A binder for this site on the Enterobacterales monooxygenase ycnE has to cover hydrophobic side chains on a helix and neighbouring strands while accommodating the acids, amides and lysines around them. The binder here is a nanobody. All structures and outcomes are computed predictions, untested by experiment.

Target sequence: MSEVRIVATLIAKPEHKAAIHSAVERVVEPSRQEMGNIQYDLHEEIGHKGTYVFFEVWASQEAVDRHNNTVHFQNFVKEVEGKLETLDIKVLHQIA

Starting nanobody: EVQLVESGGGLVQAGGSLRLSCVASGITIGSNIMAWYRQPPGNERDWVATIIGETTFYADSVKGRFTVSRDNAKNTLYLQMNSLEPEDTATYYCWDINYAIWGQGTLVTVSS

A model of the two together, with the target as the first chain:
């Protein structure tokens, strides 16, 4: 099993929507530039302002580990600390 | 072989406390993204808390009552649960997101 597929859902606290929006947008391009990133797409859920969903595909677990240790990801984590109602991360394997 | 093993569950009265442990083997948990989830009887698995490096995130239902921490020397993730309520009754699971593995779960029963 080589590729790693992640769906991450973040729901901003109402008073922090603008800050979270900026943080999730800022992390996208640096993450796409990483070796081993295949897909890194940000979505806002229709009808639920402040709910963000990342679709990510990484070439390997090692690529995910490197991503988690990058400065841009660590800065992102600090930017969102204390500002989320929900943080849900699912790791998936493709079955069809 | 990578394994996560939860322990520390049991029967406790409302208002009481428990400390859950999740011991990892076959990996070093380090700064991995790890989480606690719980599954109440007859219900779906709900998110409880996540730790990324040293930063922690909590579901609103447990904020102020539960604390997640990790001890890298013991390769262990903890969940300290205080002011327990009957609604906290569930099987609690440790989850390492980086390696996509779950523990077996440990049952917490909170009696009124």
């Amino acid at each position: 099993m080589s590729e790693v597929r992640i769906v991450a859902t973040l729901i901003a606290k109402p008073e922090h929507k603008a800050a979270i929006h900026s943080a999730v947008e800022r992390v996208v391009e640096p993450s796409r530039q990483e070796m081993g990133n295949i897909q890194y797409d940000l979505h806002e859920e229709i009808g639920h302002k402040g709910t963000y969903v990342f679709f990510e595909v990484w070439a390997s677990q090692e690529a995910v580990d490197r991503h988690n240790n990058t400065v841009h990801f660590q800065n992102f984590v600090k930017e969102v600390e204390g500002k989320l109602e929900t943080l849900d991360i699912k790791v998936l394997h493709q079955i069809a | 072989e990578v394994q996560l093993v939860e322990s520390g569950g049991g029967l406790v009265q409302a208002g009481g406390s428990l400390r859950l442990s999740c011991v990892a083997s076959g990996i070093t948990i380090g700064s991995n993204i790890m989480a606690w989830y719980r599954q109440p009887p007859g219900n779906e698995r709900d998110w409880v808390a996540t730790i990324i490096g040293e930063t922690t995130f909590y579901a609103d239902s447990v904020k102020g009552r539960f604390t997640v921490s990790r001890d890298n020397a013991k390769n262990t993730l903890y969940l300290q649960m205080n002011s327990l309520e009957p609604e906290d009754t569930a099987t609690y699971y440790c989850w390492d997101i980086n390696y996509a593995i779950w523990g077996q779960g440990t049952l917490v029963t909170v009696s009124s």

Numbering runs sequentially along each chain, not by an antibody scheme. Every mutation is in the nanobody, and each variant is compared with the reference, the best design so far.

## Ile52→Leu

Q: Ile52 in CDR2 packs against the target's helical Phe73 and Val77. What does Ile52→Leu do?

A: It is predicted to diminish binding sharply, and no reliable pose emerges. Leucine is equally large but branches farther from the backbone, so shape may matter here.

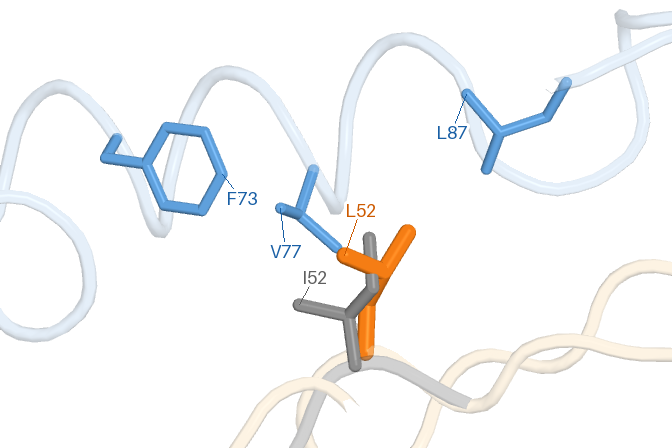
Ile52→Leu near target Phe73, Val77 and Leu87, with the old side chain gray, the new one orange and target residues blue. Here and below, any dashes link polar atoms that lie close in one sampled model; only those that persist from model to model count as bonds in the text.

## Ile52→Thr

Q: Can Ile52→Thr serve against the same target pair, Phe73 and Val77?

A: The predicted loss is large, and the binder's placement is uncertain. Threonine keeps the branching but is smaller and polar, probably a poor match for this greasy patch.

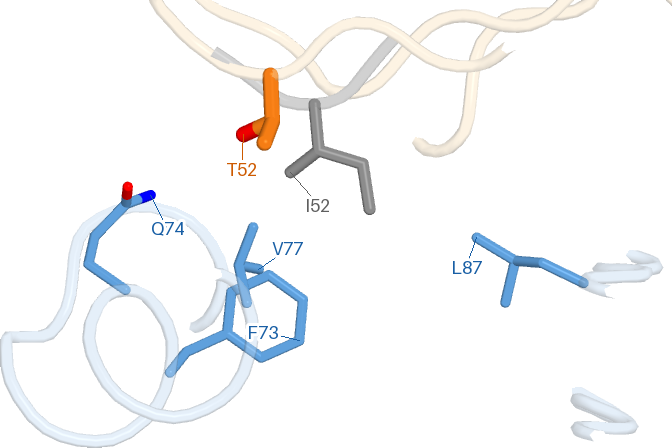
Ile52→Thr near target Phe73, Gln74, Val77 and Leu87.

## Phe57→Ile

Q: Phe57 in CDR2 lies against target Val77, Val80, Glu81, Leu84 and Leu87. How does Phe57→Ile fare?

A: It brings a predicted loss, with no dependable pose. A smaller, branched side chain may not span the surface that the flat ring covers.

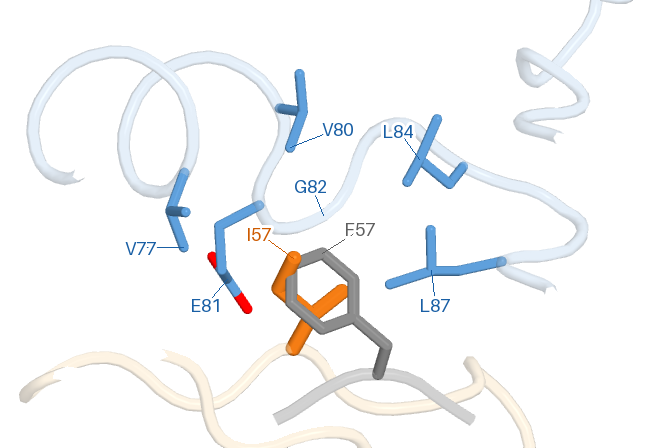
Phe57→Ile near target Val77, Val80, Glu81, Leu84 and Leu87.

## Ile52→Arg

Q: What happens when Ile52→Arg brings a long, charged side chain to the spot facing target Phe73 and Val77?

A: Predicted binding falls steeply, and the complex is not modelled with confidence. Burying a charge against nonpolar residues is probably costly.

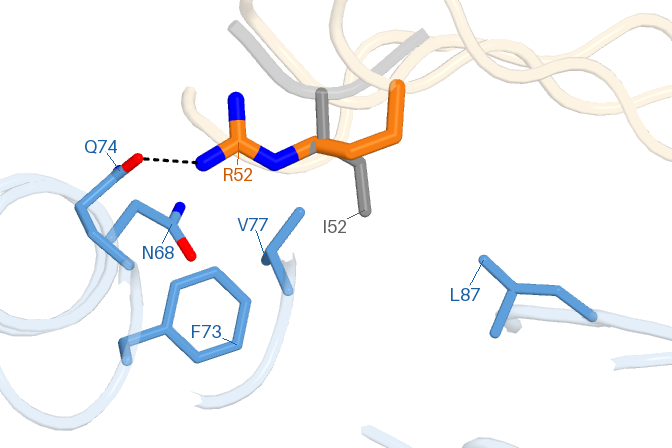
Ile52→Arg near target Asn68, Phe73, Gln74, Val77 and Leu87.

## Ile52→Pro

Q: Ile52→Pro swaps the side chain touching target Phe73 and Val77 for a compact ring. What follows?

A: A large predicted loss follows, without a settled pose. Proline has less reach and restricts the backbone, which may distort CDR2.

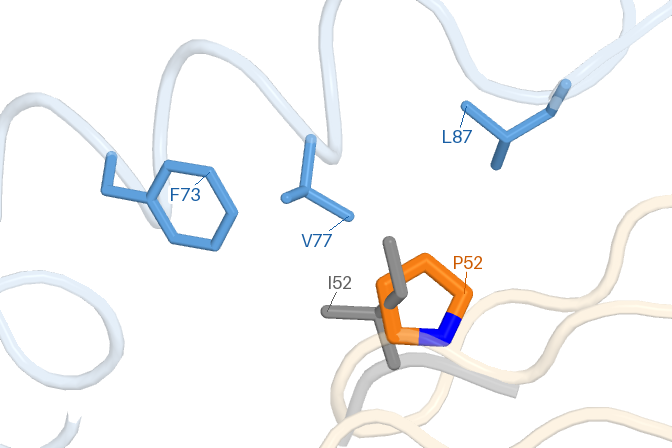
Ile52→Pro laid onto the earlier design's pose, near target Phe73, Val77 and Leu87.

## Gly53→Asn

Q: Gly53 in CDR2 has no steady contact with the target. What comes of Gly53→Asn?

A: The mutation is predicted to boost binding, and this variant becomes the reference. Asn53 hydrogen-bonds to the backbone of target Asn68. That bond may help, as may a less flexible loop once glycine is gone.

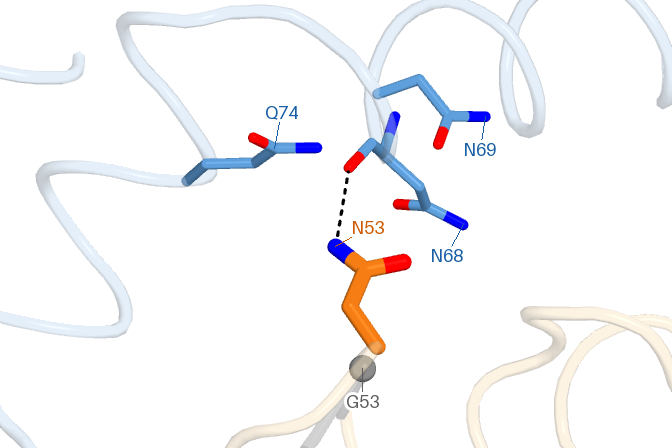
Gly53→Asn near target Asn68, Asn69 and Gln74.

## Phe57→Leu

Q: How does Phe57→Leu affect the site formed by target Val77, Val80, Glu81, Leu84 and Leu87?

A: It is predicted to diminish binding greatly. Leu57 touches only Glu81, and the binder's framework Tyr37 loses its hydrogen bond to target Asp88. The ring apparently helps seat the wider interface.

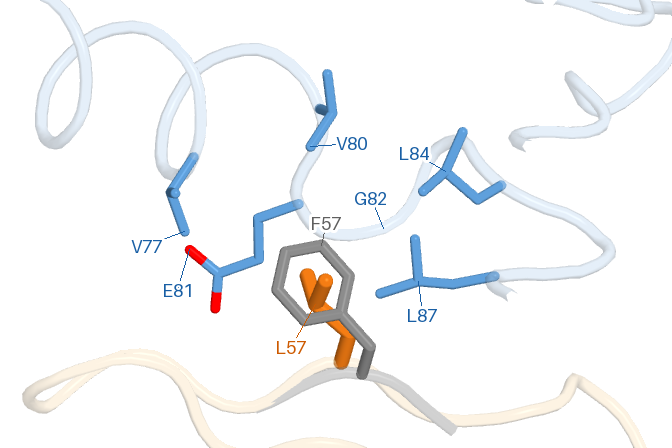
Phe57→Leu near target Val77, Val80, Glu81, Leu84 and Leu87.

## Thr50→Pro

Q: Thr50 in CDR2 rests on Leu87 in a target strand. What does Thr50→Pro do?

A: The variant shows a large predicted loss and cannot be placed reliably. Proline lacks a backbone NH and may disrupt the binder strand leading into the loop.

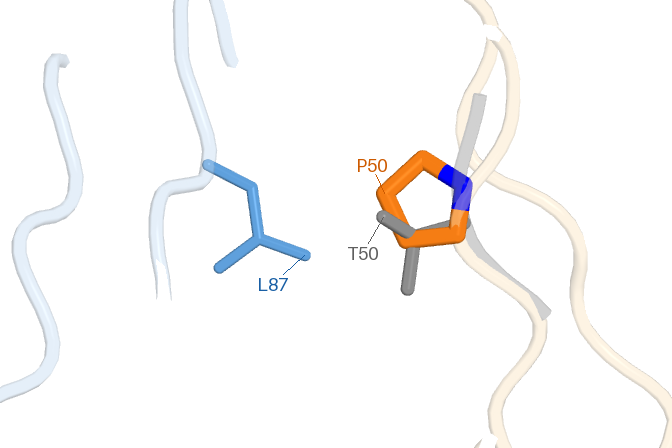
Thr50→Pro near target Leu87.

## Asn98→Gln

Q: Asn98 in CDR3 hydrogen-bonds to the target's helical Asp65. Does the extra length of Asn98→Gln matter?

A: Predicted binding is about the same, so the reference stays. Gln98 keeps the bond and leans on target Gln61, while binder Ala100 leaves target Val91. These changes may cancel.

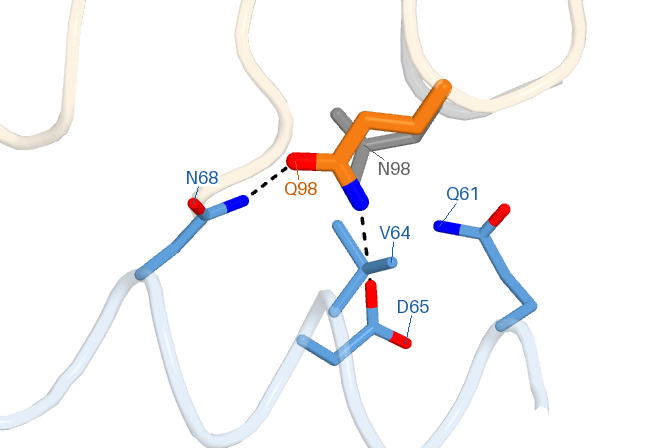
Asn98→Gln near target Gln61, Val64, Asp65 and Asn68.

## Ser31→Glu

Q: Ser31 in CDR1 only grazes target Asn69. What is the effect of Ser31→Glu?

A: No real change is predicted, and the mutation is not kept. Glu31 also just brushes Asn69, so its charge probably stays in solvent.

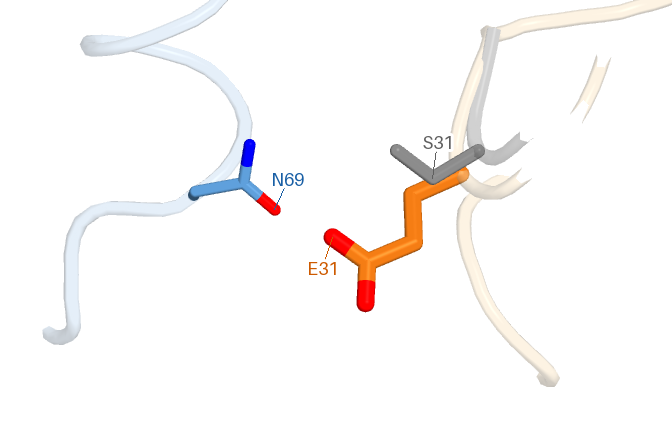
Ser31→Glu near target Asn69.

## Thr55→Arg

Q: Thr55 in CDR2 sits against target Val77 and Glu81. How does Thr55→Arg compare?

A: Predicted binding holds level, and Thr55 stays. Arg55 keeps that packing and forms a salt bridge with Glu81, which also gains a hydrogen bond with the backbone of binder Thr56. However, the arginine lies against target Lys78, where repulsion may offset the attraction.

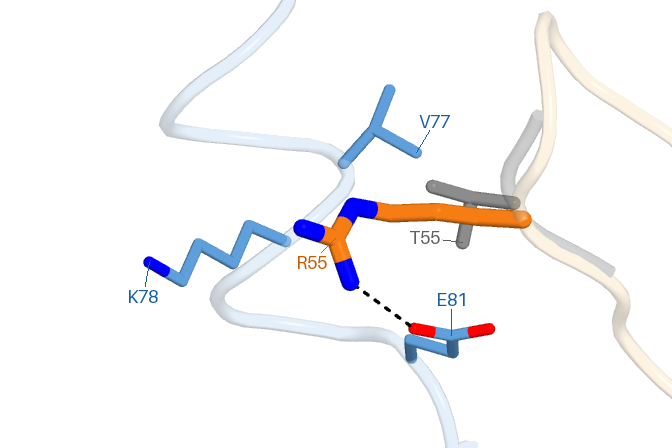
Thr55→Arg near target Val77, Lys78 and Glu81.

## Ile52→Leu beside Asn53

Q: Ile52 still contacts target Phe73 and Val77. What does Ile52→Leu do now that its binder neighbour is Asn53?

A: The predicted loss is again large, with the pose left in doubt. The apparent need for isoleucine's shape persists in the altered loop.

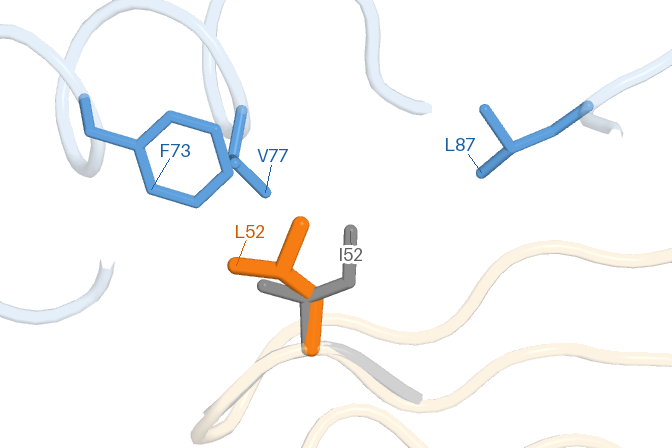
Ile52→Leu laid onto the earlier design's pose, near target Phe73, Val77 and Leu87.

## Asn98→Ser

Q: What if Asn98→Ser shortens the side chain that hydrogen-bonds to target Asp65?

A: This is a predicted gain, and Ser98 joins the reference. It only skims target Gln61 and Asp65. Elsewhere, binder Trp47 gains a hydrogen bond to the backbone of target Leu87, while binder Ile52 loses contact with target Phe73. The smaller residue may let the binder settle differently, though its own contacts do not explain the gain.

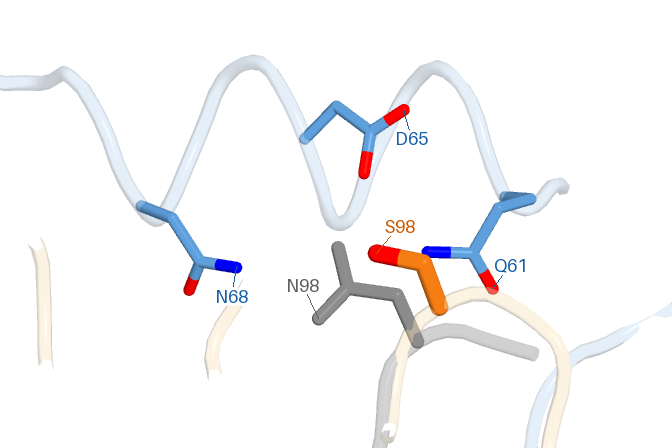
Asn98→Ser near target Gln61, Asp65 and Asn68.

## Ile97→Glu

Q: Ile97 in CDR3 packs on the target's strand residues Ile89 and Val91. What does Ile97→Glu do?

A: It is predicted to boost binding greatly and is carried forward. Glu97 gives up that packing and hydrogen-bonds to target Asn68. Binder Ile33 now reaches target Ile89, and binder Ser98 bonds to target Asp65. The carboxylate probably anchors CDR3 to the helix while Ile33 takes over some of the hydrophobic cover.

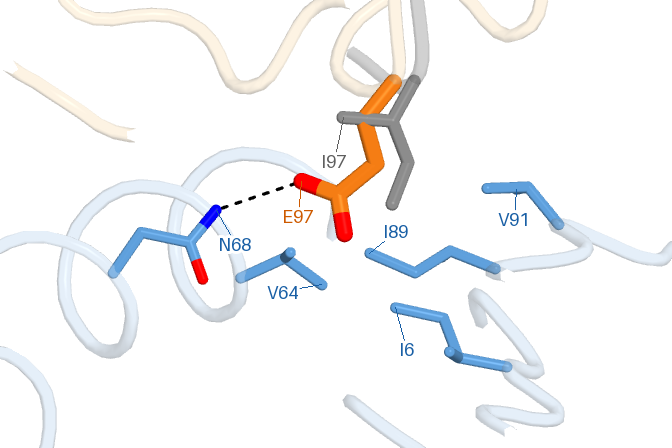
Ile97→Glu near target Ile6, Val64, Asn68, Ile89 and Val91.

## Asn53→Asp

Q: In the current reference, Asn53 makes only glancing contact with target Gln74. What does Asn53→Asp change?

A: Predicted binding scarcely moves, so Asn53 remains. Asp53 touches Gln74 just as lightly, suggesting that the position is now largely exposed.

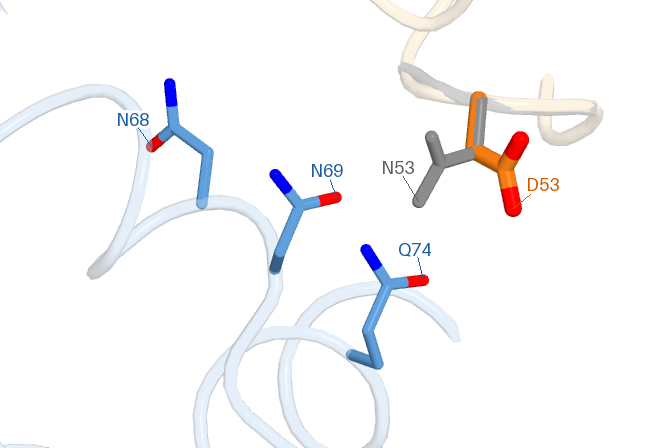
Asn53→Asp near target Asn68, Asn69 and Gln74.

## Asn53→Phe

Q: Asn53→Phe replaces the amide brushing target Gln74 with an aromatic ring. What is the result?

A: Neither gain nor loss is predicted, and the reference stands. Phe53 packs against target Asn68, Asn69 and Gln74, but these polar partners probably offer a hydrophobic ring little reward.

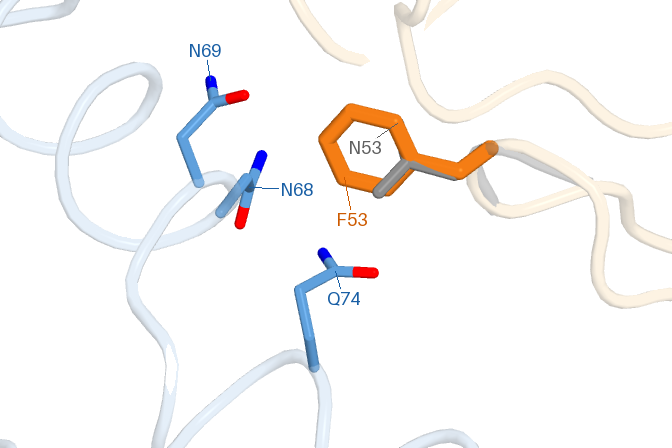
Asn53→Phe near target Asn68, Asn69 and Gln74.

## Phe57→Trp

Q: How does Phe57→Trp suit the ring's site on target Val77, Val80, Glu81, Leu84 and Leu87?

A: It causes a large predicted loss, and no trustworthy pose results. Tryptophan may be too bulky. Together with isoleucine and leucine, it suggests that both size and shape count here.

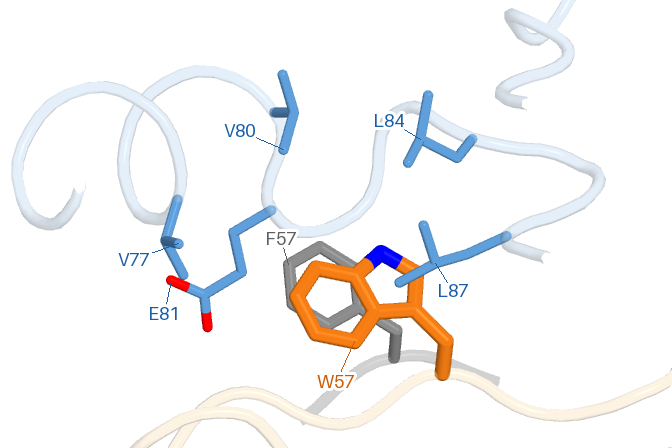
Phe57→Trp near target Val77, Val80, Glu81, Leu84 and Leu87.

## Ser31→Leu

Q: Ser31 lightly touches target Asn69. What comes of Ser31→Leu?

A: Predicted binding is essentially unchanged, and serine is retained. Leu31 makes no lasting target contact, consistent with a position outside the core interface.

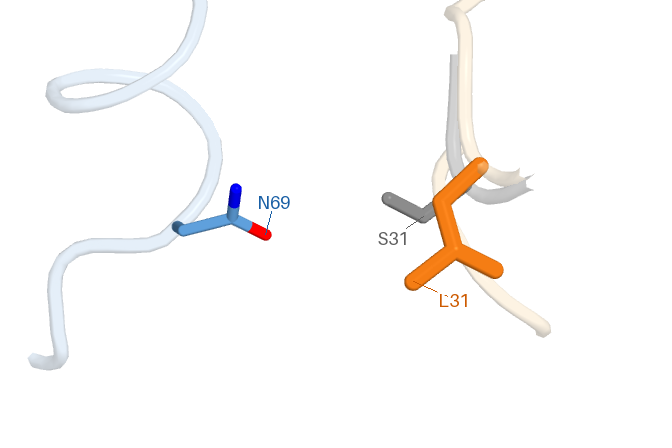
Ser31→Leu near target Asn69.

## The resulting design

The best design carries Gly53→Asn, Asn98→Ser and Ile97→Glu. It shows a large predicted gain over the start, and its interface is modelled with confidence.

Final nanobody: EVQLVESGGGLVQAGGSLRLSCVASGITIGSNIMAWYRQPPGNERDWVATIINETTFYADSVKGRFTVSRDNAKNTLYLQMNSLEPEDTATYYCWDESYAIWGQGTLVTVSS

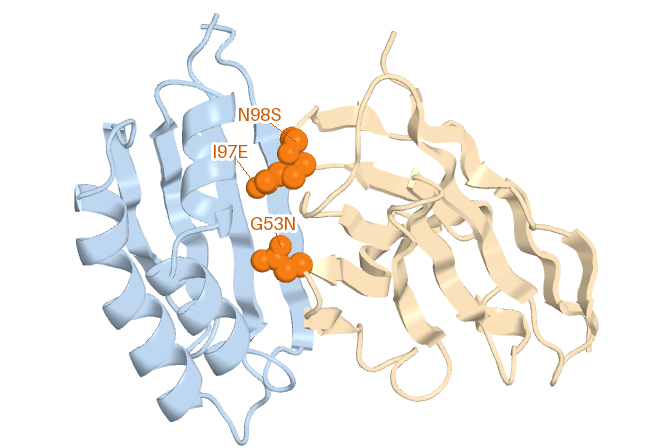
The whole final complex, with the target pale blue, the binder pale orange and side chains that differ from the start as orange spheres.

## What this target wants

The predictions favor a closely fitted hydrophobic core: binder Phe57 across target Val77, Val80, Leu84 and Leu87, and binder Ile52 on target Val77. Every replacement tried at these positions diminishes predicted binding, even similar ones. Binder Trp47 and Thr50 also cover target Leu87, binder Ile33 and Trp95 meet target Ile89, and binder Tyr37 bonds to target Asp88, though of these only Thr50 is mutated.

Facing the target's polar helix residues, the predictions favor hydrogen bonding from CDR3: glutamate at binder position 97 for target Asn68, and a small serine at 98 for target Asp65. At binder position 53, asparagine beats glycine, and aspartate or phenylalanine later serves about as well. Binder position 31 tolerates both charge and hydrophobicity.

The predictions argue against reshaping binder positions 52 and 57, placing polar or charged groups at 52, and using proline at 50 or 52. They also show no benefit from added contacts that bring like charges together or lay a hydrophobic ring on polar residues.